The target was a putative transcriptional regulator from bacteria.

Target sequence: MADKNSPPPAPSEAEAEILQIVWECQPVSVRTVHEQIRQIRDVGYTTVLKQLQRMLDKGLVDRIHGKGKSFDYIATQPASETRTTLLNRLVRTVFGNSTNDLVMHALGRDDVSPSEIEQLKAFIAELEAEKGDSEDVD

Starting nanobody, numbered sequentially like the target: QVQLQESGGGLVQPGGSLRLSCAASGDILRFKYLGWYRQSPGKQRELVATITSDGNTGHVYSVKGRFTISRENAKNAWYLQMNSLKPEDTGVYYCHAQDSSHRRSWGQGTQVTVSS

Co-folded model of the target and the binder:
């Protein structure tokens, strides 16, 4: 749904890995992305460069020209927007357009700790307050 | 260590404009990147715009065409001109600076509220 044309497409798994580095380090050079990715998997500089170029073409990143002929990259969307896009795709394609089914599936996995349950309760309470918003309603 | 202080936040109607300023206590030419981040309630701090020492700018898609980052080296300051504001732009805005060693400096934040 949020996947065509004007908005950037949802990233692939490899693209999401790069985006995690971009969000953490942006503006960021190809060299820095390569150095960070290499700490977790074996990958060549040219592979990272080509991937960033494809991501630029797809609109997932934007390029800033530096004086020294270098390019730095920023993500075009914040991490929260990308997470929403990936979540919406998963809801649509796997969970029959049911966000509730996705959430119930995630919580129905083994070992959600009592601490995690309390954190989730607090989060849900905050959501209820925002949606029933006693502020800024005209 | 360089101290950063934001100003210019406030309450504004949708479609309105605000101009944020960041004043640095030291020479901003030491930084490779200057920028603005924002944080909405319950969300992570997110990049809004950045500007290099050469004056090249980058903006995230949600603000591109509406927000403009600029810098004034002689005053050790940089700015975010925010036009056509939307409720989604509501949040705490932080000025940000990063040197070539990737050390980051942050301001304390200024609230921007866009409400009808």
């Amino acid at each position: 749904m949020a996947d065509k044309n004007s908005p950037p497409p949802a990233p692939s798994e490899a693209e999401a890995e790069i985006l995690q580095i971009v969000w953490e380090c942006q503006p960021v050079s190809v060299r820095t992305v390569h150095e960070q990715i290499r700490q977790i998997r074996d990958v060549g500089y040219t592979t990272v460069l080509k991937q960033l170029q494809r991501m630029l073409d797809k609109g997932l990143v934007d390029r800033i020209h530096g004086k020294g002929k270098s390019f730095d990259y920023i993500a075009t969307q914040p991490a929260s927007e990308t997470r929403t896009t990936l979540l919406n795709r998963l809801v649509r394609t796997v969970f029959g357009n049911s966000t509730n089914d996705l959430v119930m599936h995630a919580l129905g996995r083994d070992d959600v700790s009592p601490s995690e349950i309390e954190q989730l309760k607090a989060f849900i309470a905050e959501l209820e307050a925002e949606k029933g918003d006693s502020e800024d309603v005209d | 260590q360089v101290q950063l202080q934001e100003s210019g936040g406030g309450l504004v109607q949708p479609g309105g404009s605000l101009r944020l300023s960041c004043a640095a206590s030291g020479d901003i030419l030491r930084f490779k990147y200057l920028g603005w981040y924002r944080q909405s309630p319950g969300k992570q701090r997110e990049l809004v715009a950045t500007i290099t020492s050469d004056g090249n700018t980058g903006h995230v898609y949600s603000v591109k065409g509406r927000f403009t980052i600029s810098r004034e080296n002689a005053k050790n300051a940089w700015y975010l001109q925010m036009n056509s504001l939307k409720p989604e732009d509501t949040g705490v805005y932080y000025c940000h600076a990063q040197d070539s060693s990737h050390r980051r400096s942050w301001g304390q934040g200024t609230q921007v509220t866009v409400s009808s």

All structures and changes in binding described here came from computation, not measurement.

The first mutant changed Arg104 to Asn in the binder's CDR3, and was predicted to be neutral. The arginine had hydrogen bonded to the backbone of the target's Glu24 and Gln26, where a helix gives way to a loop. The shorter asparagine made no lasting contact, which suggested that those bonds contributed little overall. The starting nanobody remained the working design.

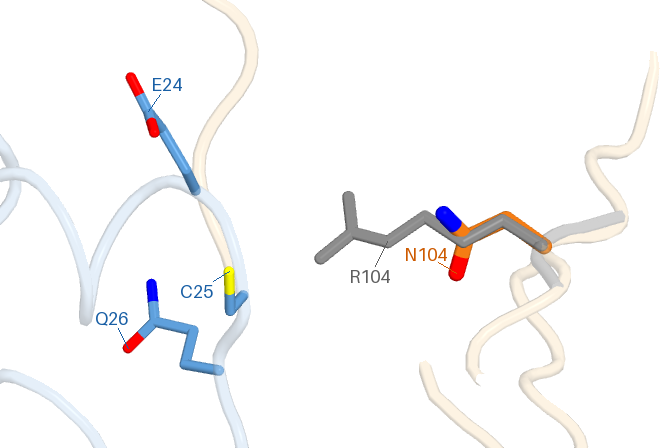
Arg104 to Asn near the target's Glu24, Cys25 and Gln26, with the old side chain in gray, the new one in orange and target residues in blue. The close-ups each come from a single predicted structure, whose polar contacts are dashed; the text goes by what most predictions agree on, which may be fewer bonds.

Changing Asp54 to Gly in CDR2 left predicted affinity about the same. The aspartate had rested against the target's Lys67, a contact that glycine gave up. In the framework, Val60 left the target's Thr76, while Tyr61 left Gly59 and gained a hydrogen bond to the backbone of the target's Asn5. Asp54 appeared dispensable in this setting, but with no gain the replacement was not adopted.

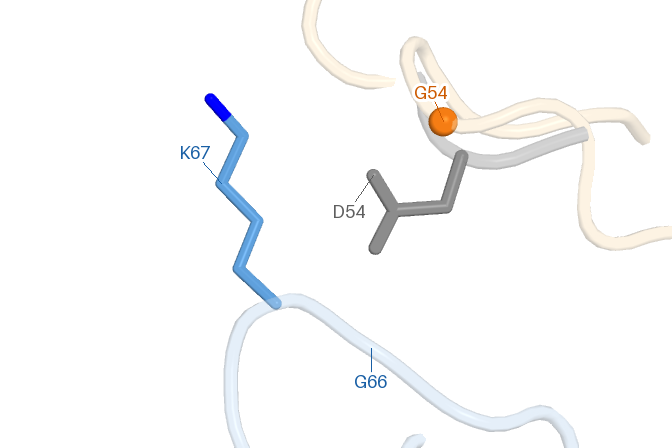
Asp54 to Gly, with the target's Gly66 and Lys67.

With Thr52 to Trp, also in CDR2, predicted affinity decreased sharply. The threonine had only grazed Ile64 on a target strand, and the mutant could not be placed on the target with confidence. There were thus no new contacts to interpret, although a large indole ring may simply not have fitted beside the strand. Thr52 was retained.

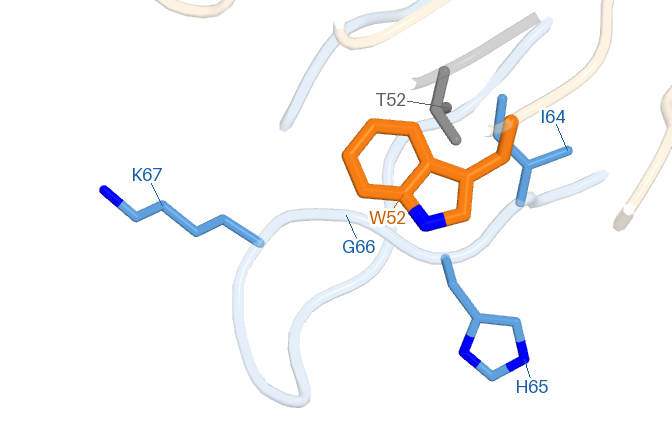
Thr52 to Trp beside the target's Ile64, His65, Gly66 and Lys67.

Thr50 to Tyr, earlier in CDR2, was predicted to be strongly deleterious and was dropped. The threonine had packed against the target's Pro27, whereas the tyrosine mutant had no reliable binding arrangement. A plausible reading was that a small side chain already filled this space and an aromatic ring crowded it.

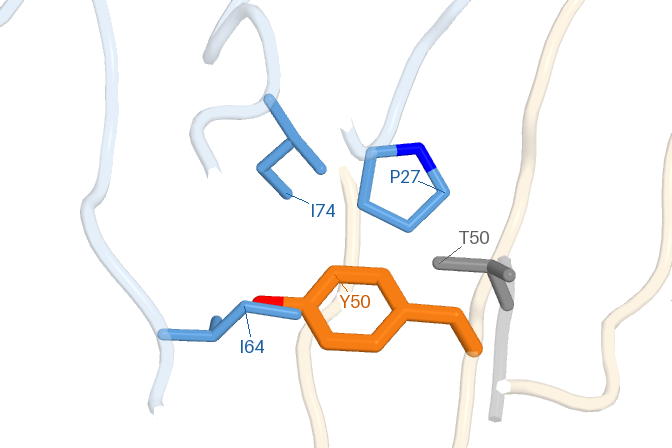
Thr50 to Tyr, shown with Pro27, Ile64 and Ile74 of the target.

When CDR3 received the replacement Gln98 to Arg, the modelled interaction became much stronger. Glutamine had made only glancing contact with the target's Cys25, Gln26 and Pro27, but arginine hydrogen bonded to the backbone of each. Backbone carbonyls at the end of a helix often lack partners, and a long side chain tipped with a positive, donor-rich guanidinium group is well suited to them. That probably outweighed the loss of the binder's Arg104 bond to Gln26 and its Tyr61 contact with Gly59. This mutant became the working design.

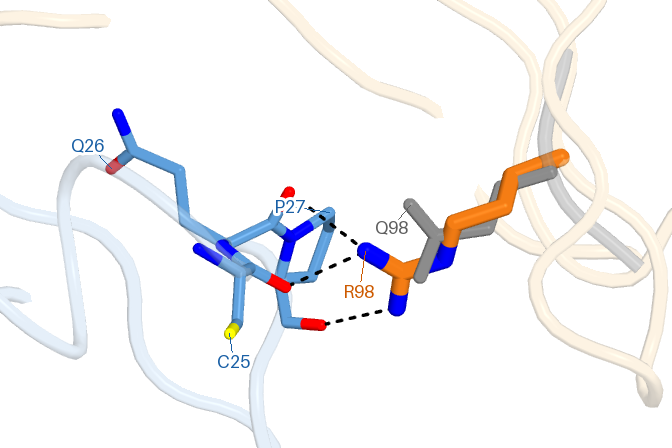
Gln98 to Arg next to the target's Cys25, Gln26 and Pro27.

On that background, Asn56 to Asp in CDR2 decreased predicted affinity. The asparagine had hydrogen bonded to the backbone of the target's His65. Aspartate kept such a bond and added another to the same histidine, so the contacts did not explain the decline. The cost of partly shielding a negative charge from water may have been responsible. Asn56 stayed.

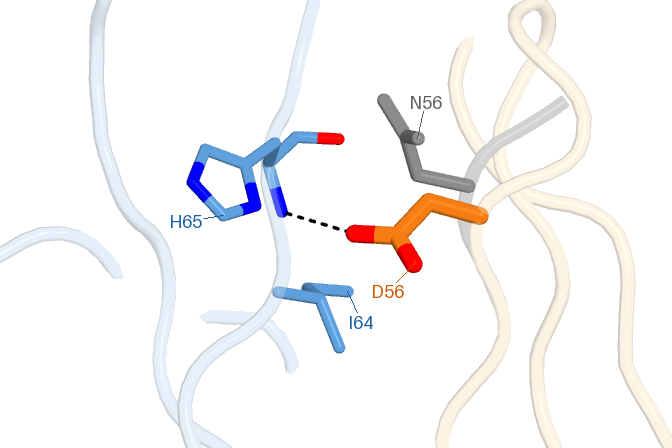
Asn56 to Asp alongside Ile64 and His65 of the target.

The modelled interaction also weakened with Tyr33 to Trp in CDR1. Both residues packed against the target's Pro27 and Asp72 and hydrogen bonded to Asp72, leaving no obvious missing contact. The smaller ring and its hydroxyl perhaps met these partners with better geometry than the indole could. The working design kept its tyrosine.

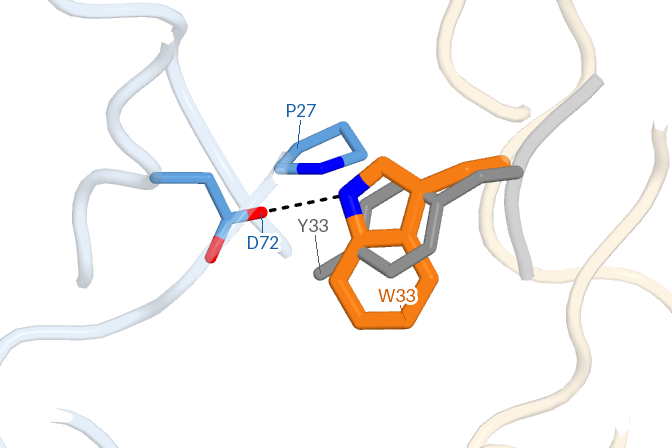
Tyr33 to Trp with the target's Pro27 and Asp72.

Ser100 to Asp in CDR3 was predicted to be neutral and was not carried forward. Neither side chain stayed in contact with the target, so the added charge presumably faced solvent and had little to act on.

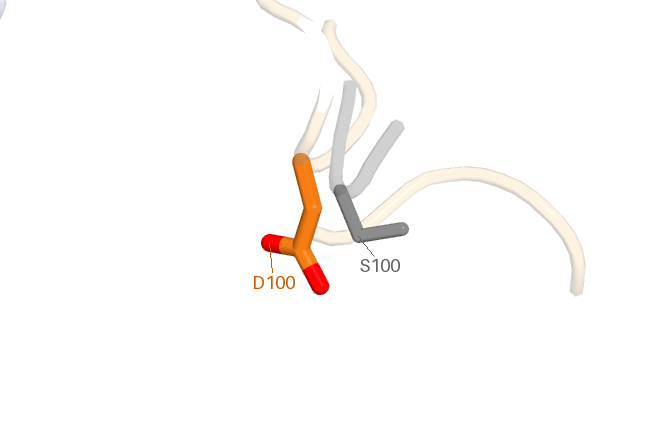
Ser100 to Asp, with no target residue close enough to be drawn.

Predicted affinity fell steeply in the CDR2 mutant Thr57 to Asn. The threonine had just brushed the target's Ile64. Asparagine lay against His65 instead, and the nanobody shifted on the target: its Glu46 lost contact with Pro78, its Leu47 with Ile74 and its Thr50 with Pro27. Threonine's branched side chain, which favors an extended backbone, may have helped hold the binder in register despite touching the target so lightly. It was left in place.

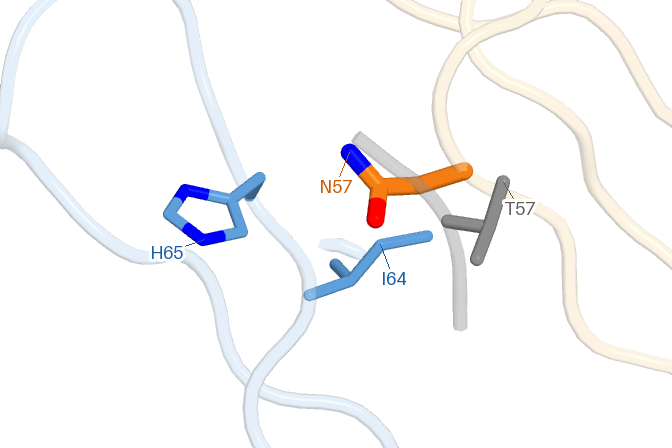
Thr57 to Asn near the target's Ile64 and His65.

Asn56 to Leu made the modelled interaction much weaker and was discarded. Leucine is close to asparagine in size, but its side chain could not reproduce the hydrogen bond to the backbone of the target's His65, and no trustworthy complex emerged. Taken with the aspartate mutant, this suggested that the site preferred a polar but uncharged group.

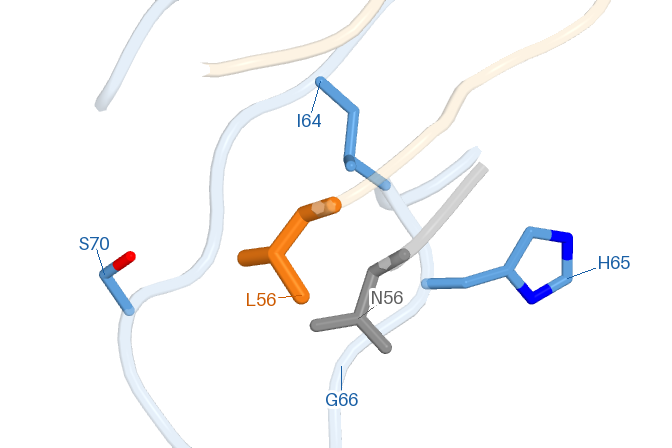
Asn56 to Leu, shown with the target's Ile64, His65, Gly66 and Ser70.

The replacement Thr52 to Asn in CDR2 was predicted to be beneficial. Where threonine had only skimmed the target's Ile64 and His65, asparagine formed a hydrogen bond to the His65 backbone. The binder's Tyr33 also came to rest against Ile64. A compact amide apparently had enough reach to engage the strand without the bulk that tryptophan had brought. Asn52 joined Arg98 in the working design.

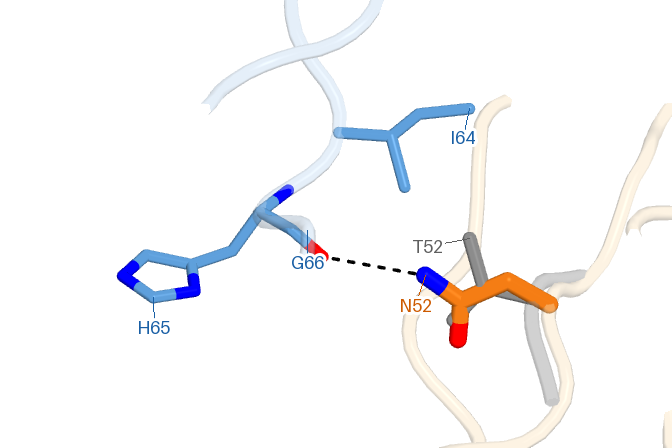
Thr52 to Asn beside Ile64, His65 and Gly66 of the target.

Next, Asp54 to Glu produced no appreciable change in predicted affinity. In the working design the aspartate now formed a salt bridge with the target's Lys67. The longer glutamate merely lay against that lysine, and the binder's Tyr33 lost its contact with Ile64. As with glycine earlier, little seemed to depend on this position, perhaps because water competes well for exposed charges. Asp54 was kept.

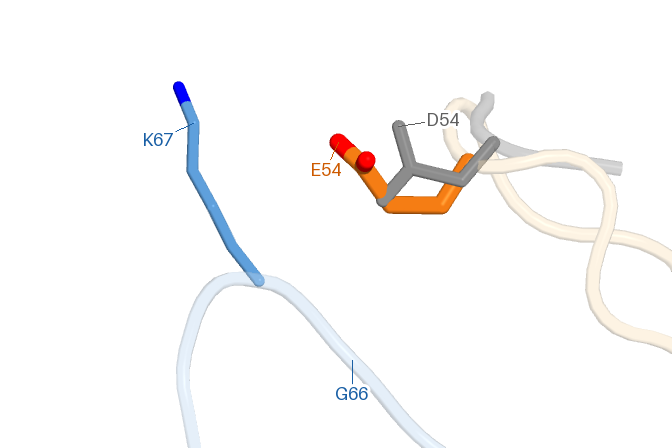
Asp54 to Glu with the target's Gly66 and Lys67.

For Asn56 to Gln, the modelled interaction was about as strong as before, and the working design did not change. Glutamine packed against the target's His65 but gave up the backbone hydrogen bond. That bond was therefore apparently not essential, at least with Asn52 engaging the same backbone. A neutral amide was what the tolerated residues shared, although aspartate and leucine had been tried before Asn52 was present.

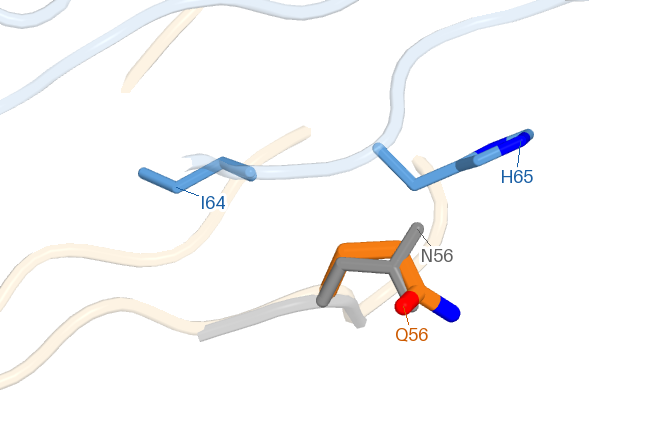
Asn56 to Gln next to the target's Ile64 and His65.

A large decrease in predicted affinity followed Tyr33 to Gly in CDR1. The tyrosine had packed against the target's Pro27, Ile64 and Asp72 and hydrogen bonded to Asp72, and glycine preserved none of this. The binder's Asp54 also lost its salt bridge to Lys67, while its Arg104 gained packing against Glu24. Removing the ring probably left a gap in the middle of the interface. With tryptophan also unfavorable, both size and shape seemed to matter, and Tyr33 stayed.

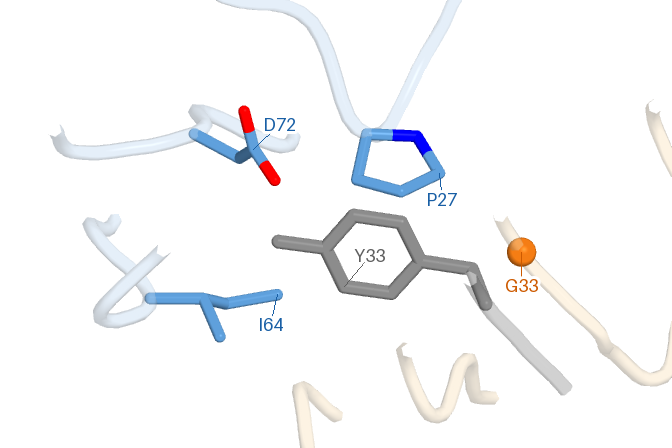
Tyr33 to Gly, shown with Pro27, Ile64 and Asp72 of the target.

Arg98 to Trp in CDR3 was predicted to be deleterious and was not adopted. Tryptophan packed against the target's Pro27, as arginine had, but lacked the hydrogen bonds to the backbone of Cys25, Gln26 and Pro27. The binder's Arg104 moved its backbone bond from Glu24 to Gln26. Arginine's advantage thus seemed to lie in its polar, charged tip more than in bulk.

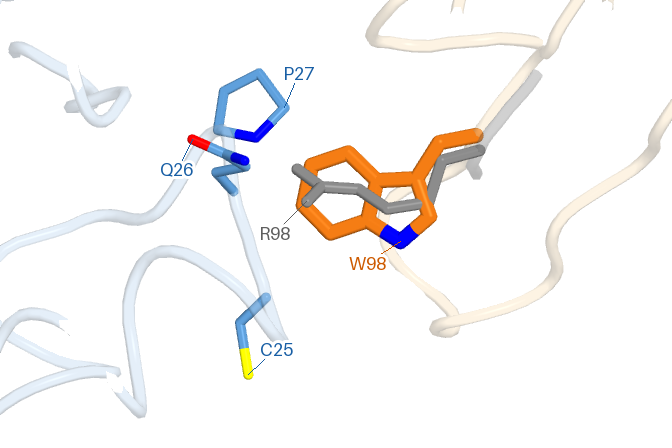
Arg98 to Trp near the target's Cys25, Gln26 and Pro27.

The best design overall combined Gln98 to Arg with Thr52 to Asn. Its predicted affinity was much higher than that of the starting nanobody, and its interface was modelled with moderate confidence.

Final sequence: QVQLQESGGGLVQPGGSLRLSCAASGDILRFKYLGWYRQSPGKQRELVATINSDGNTGHVYSVKGRFTISRENAKNAWYLQMNSLKPEDTGVYYCHARDSSHRRSWGQGTQVTVSS

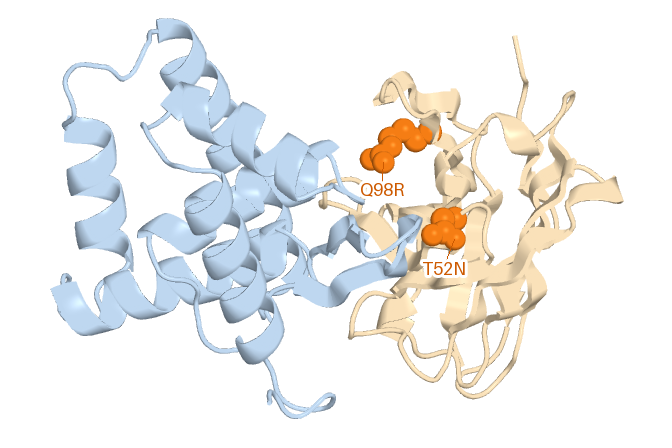
The whole final complex, with the target in pale blue, the binder in pale orange and the side chains that differ from the start as orange spheres.

The predictions favored a binder that satisfied the target's backbone at separate sites, with Arg98 reaching Cys25 through Pro27 and a compact amide, Asn52, meeting His65. Between these they favored Tyr33, covering the target's Pro27 and Ile64 and bonding to Asp72. They also preferred a neutral amide at binder position 56 and threonine at 50 and 57.

Further contacts in the final model went untested by replacement: the binder's Lys32 and Lys64 paired with Asp72 and Asp62, Leu47 lay on Gln26 and Ile74, Glu46 lay on Pro78, and Tyr61 bonded to Thr76 backbone to backbone. Binder positions 54, 100 and 104 tolerated the replacements tried but offered no predicted gain. The predictions argued against large aromatics at 50, 52 and 98, against glycine or tryptophan at 33, against aspartate or leucine at 56, and against asparagine at 57.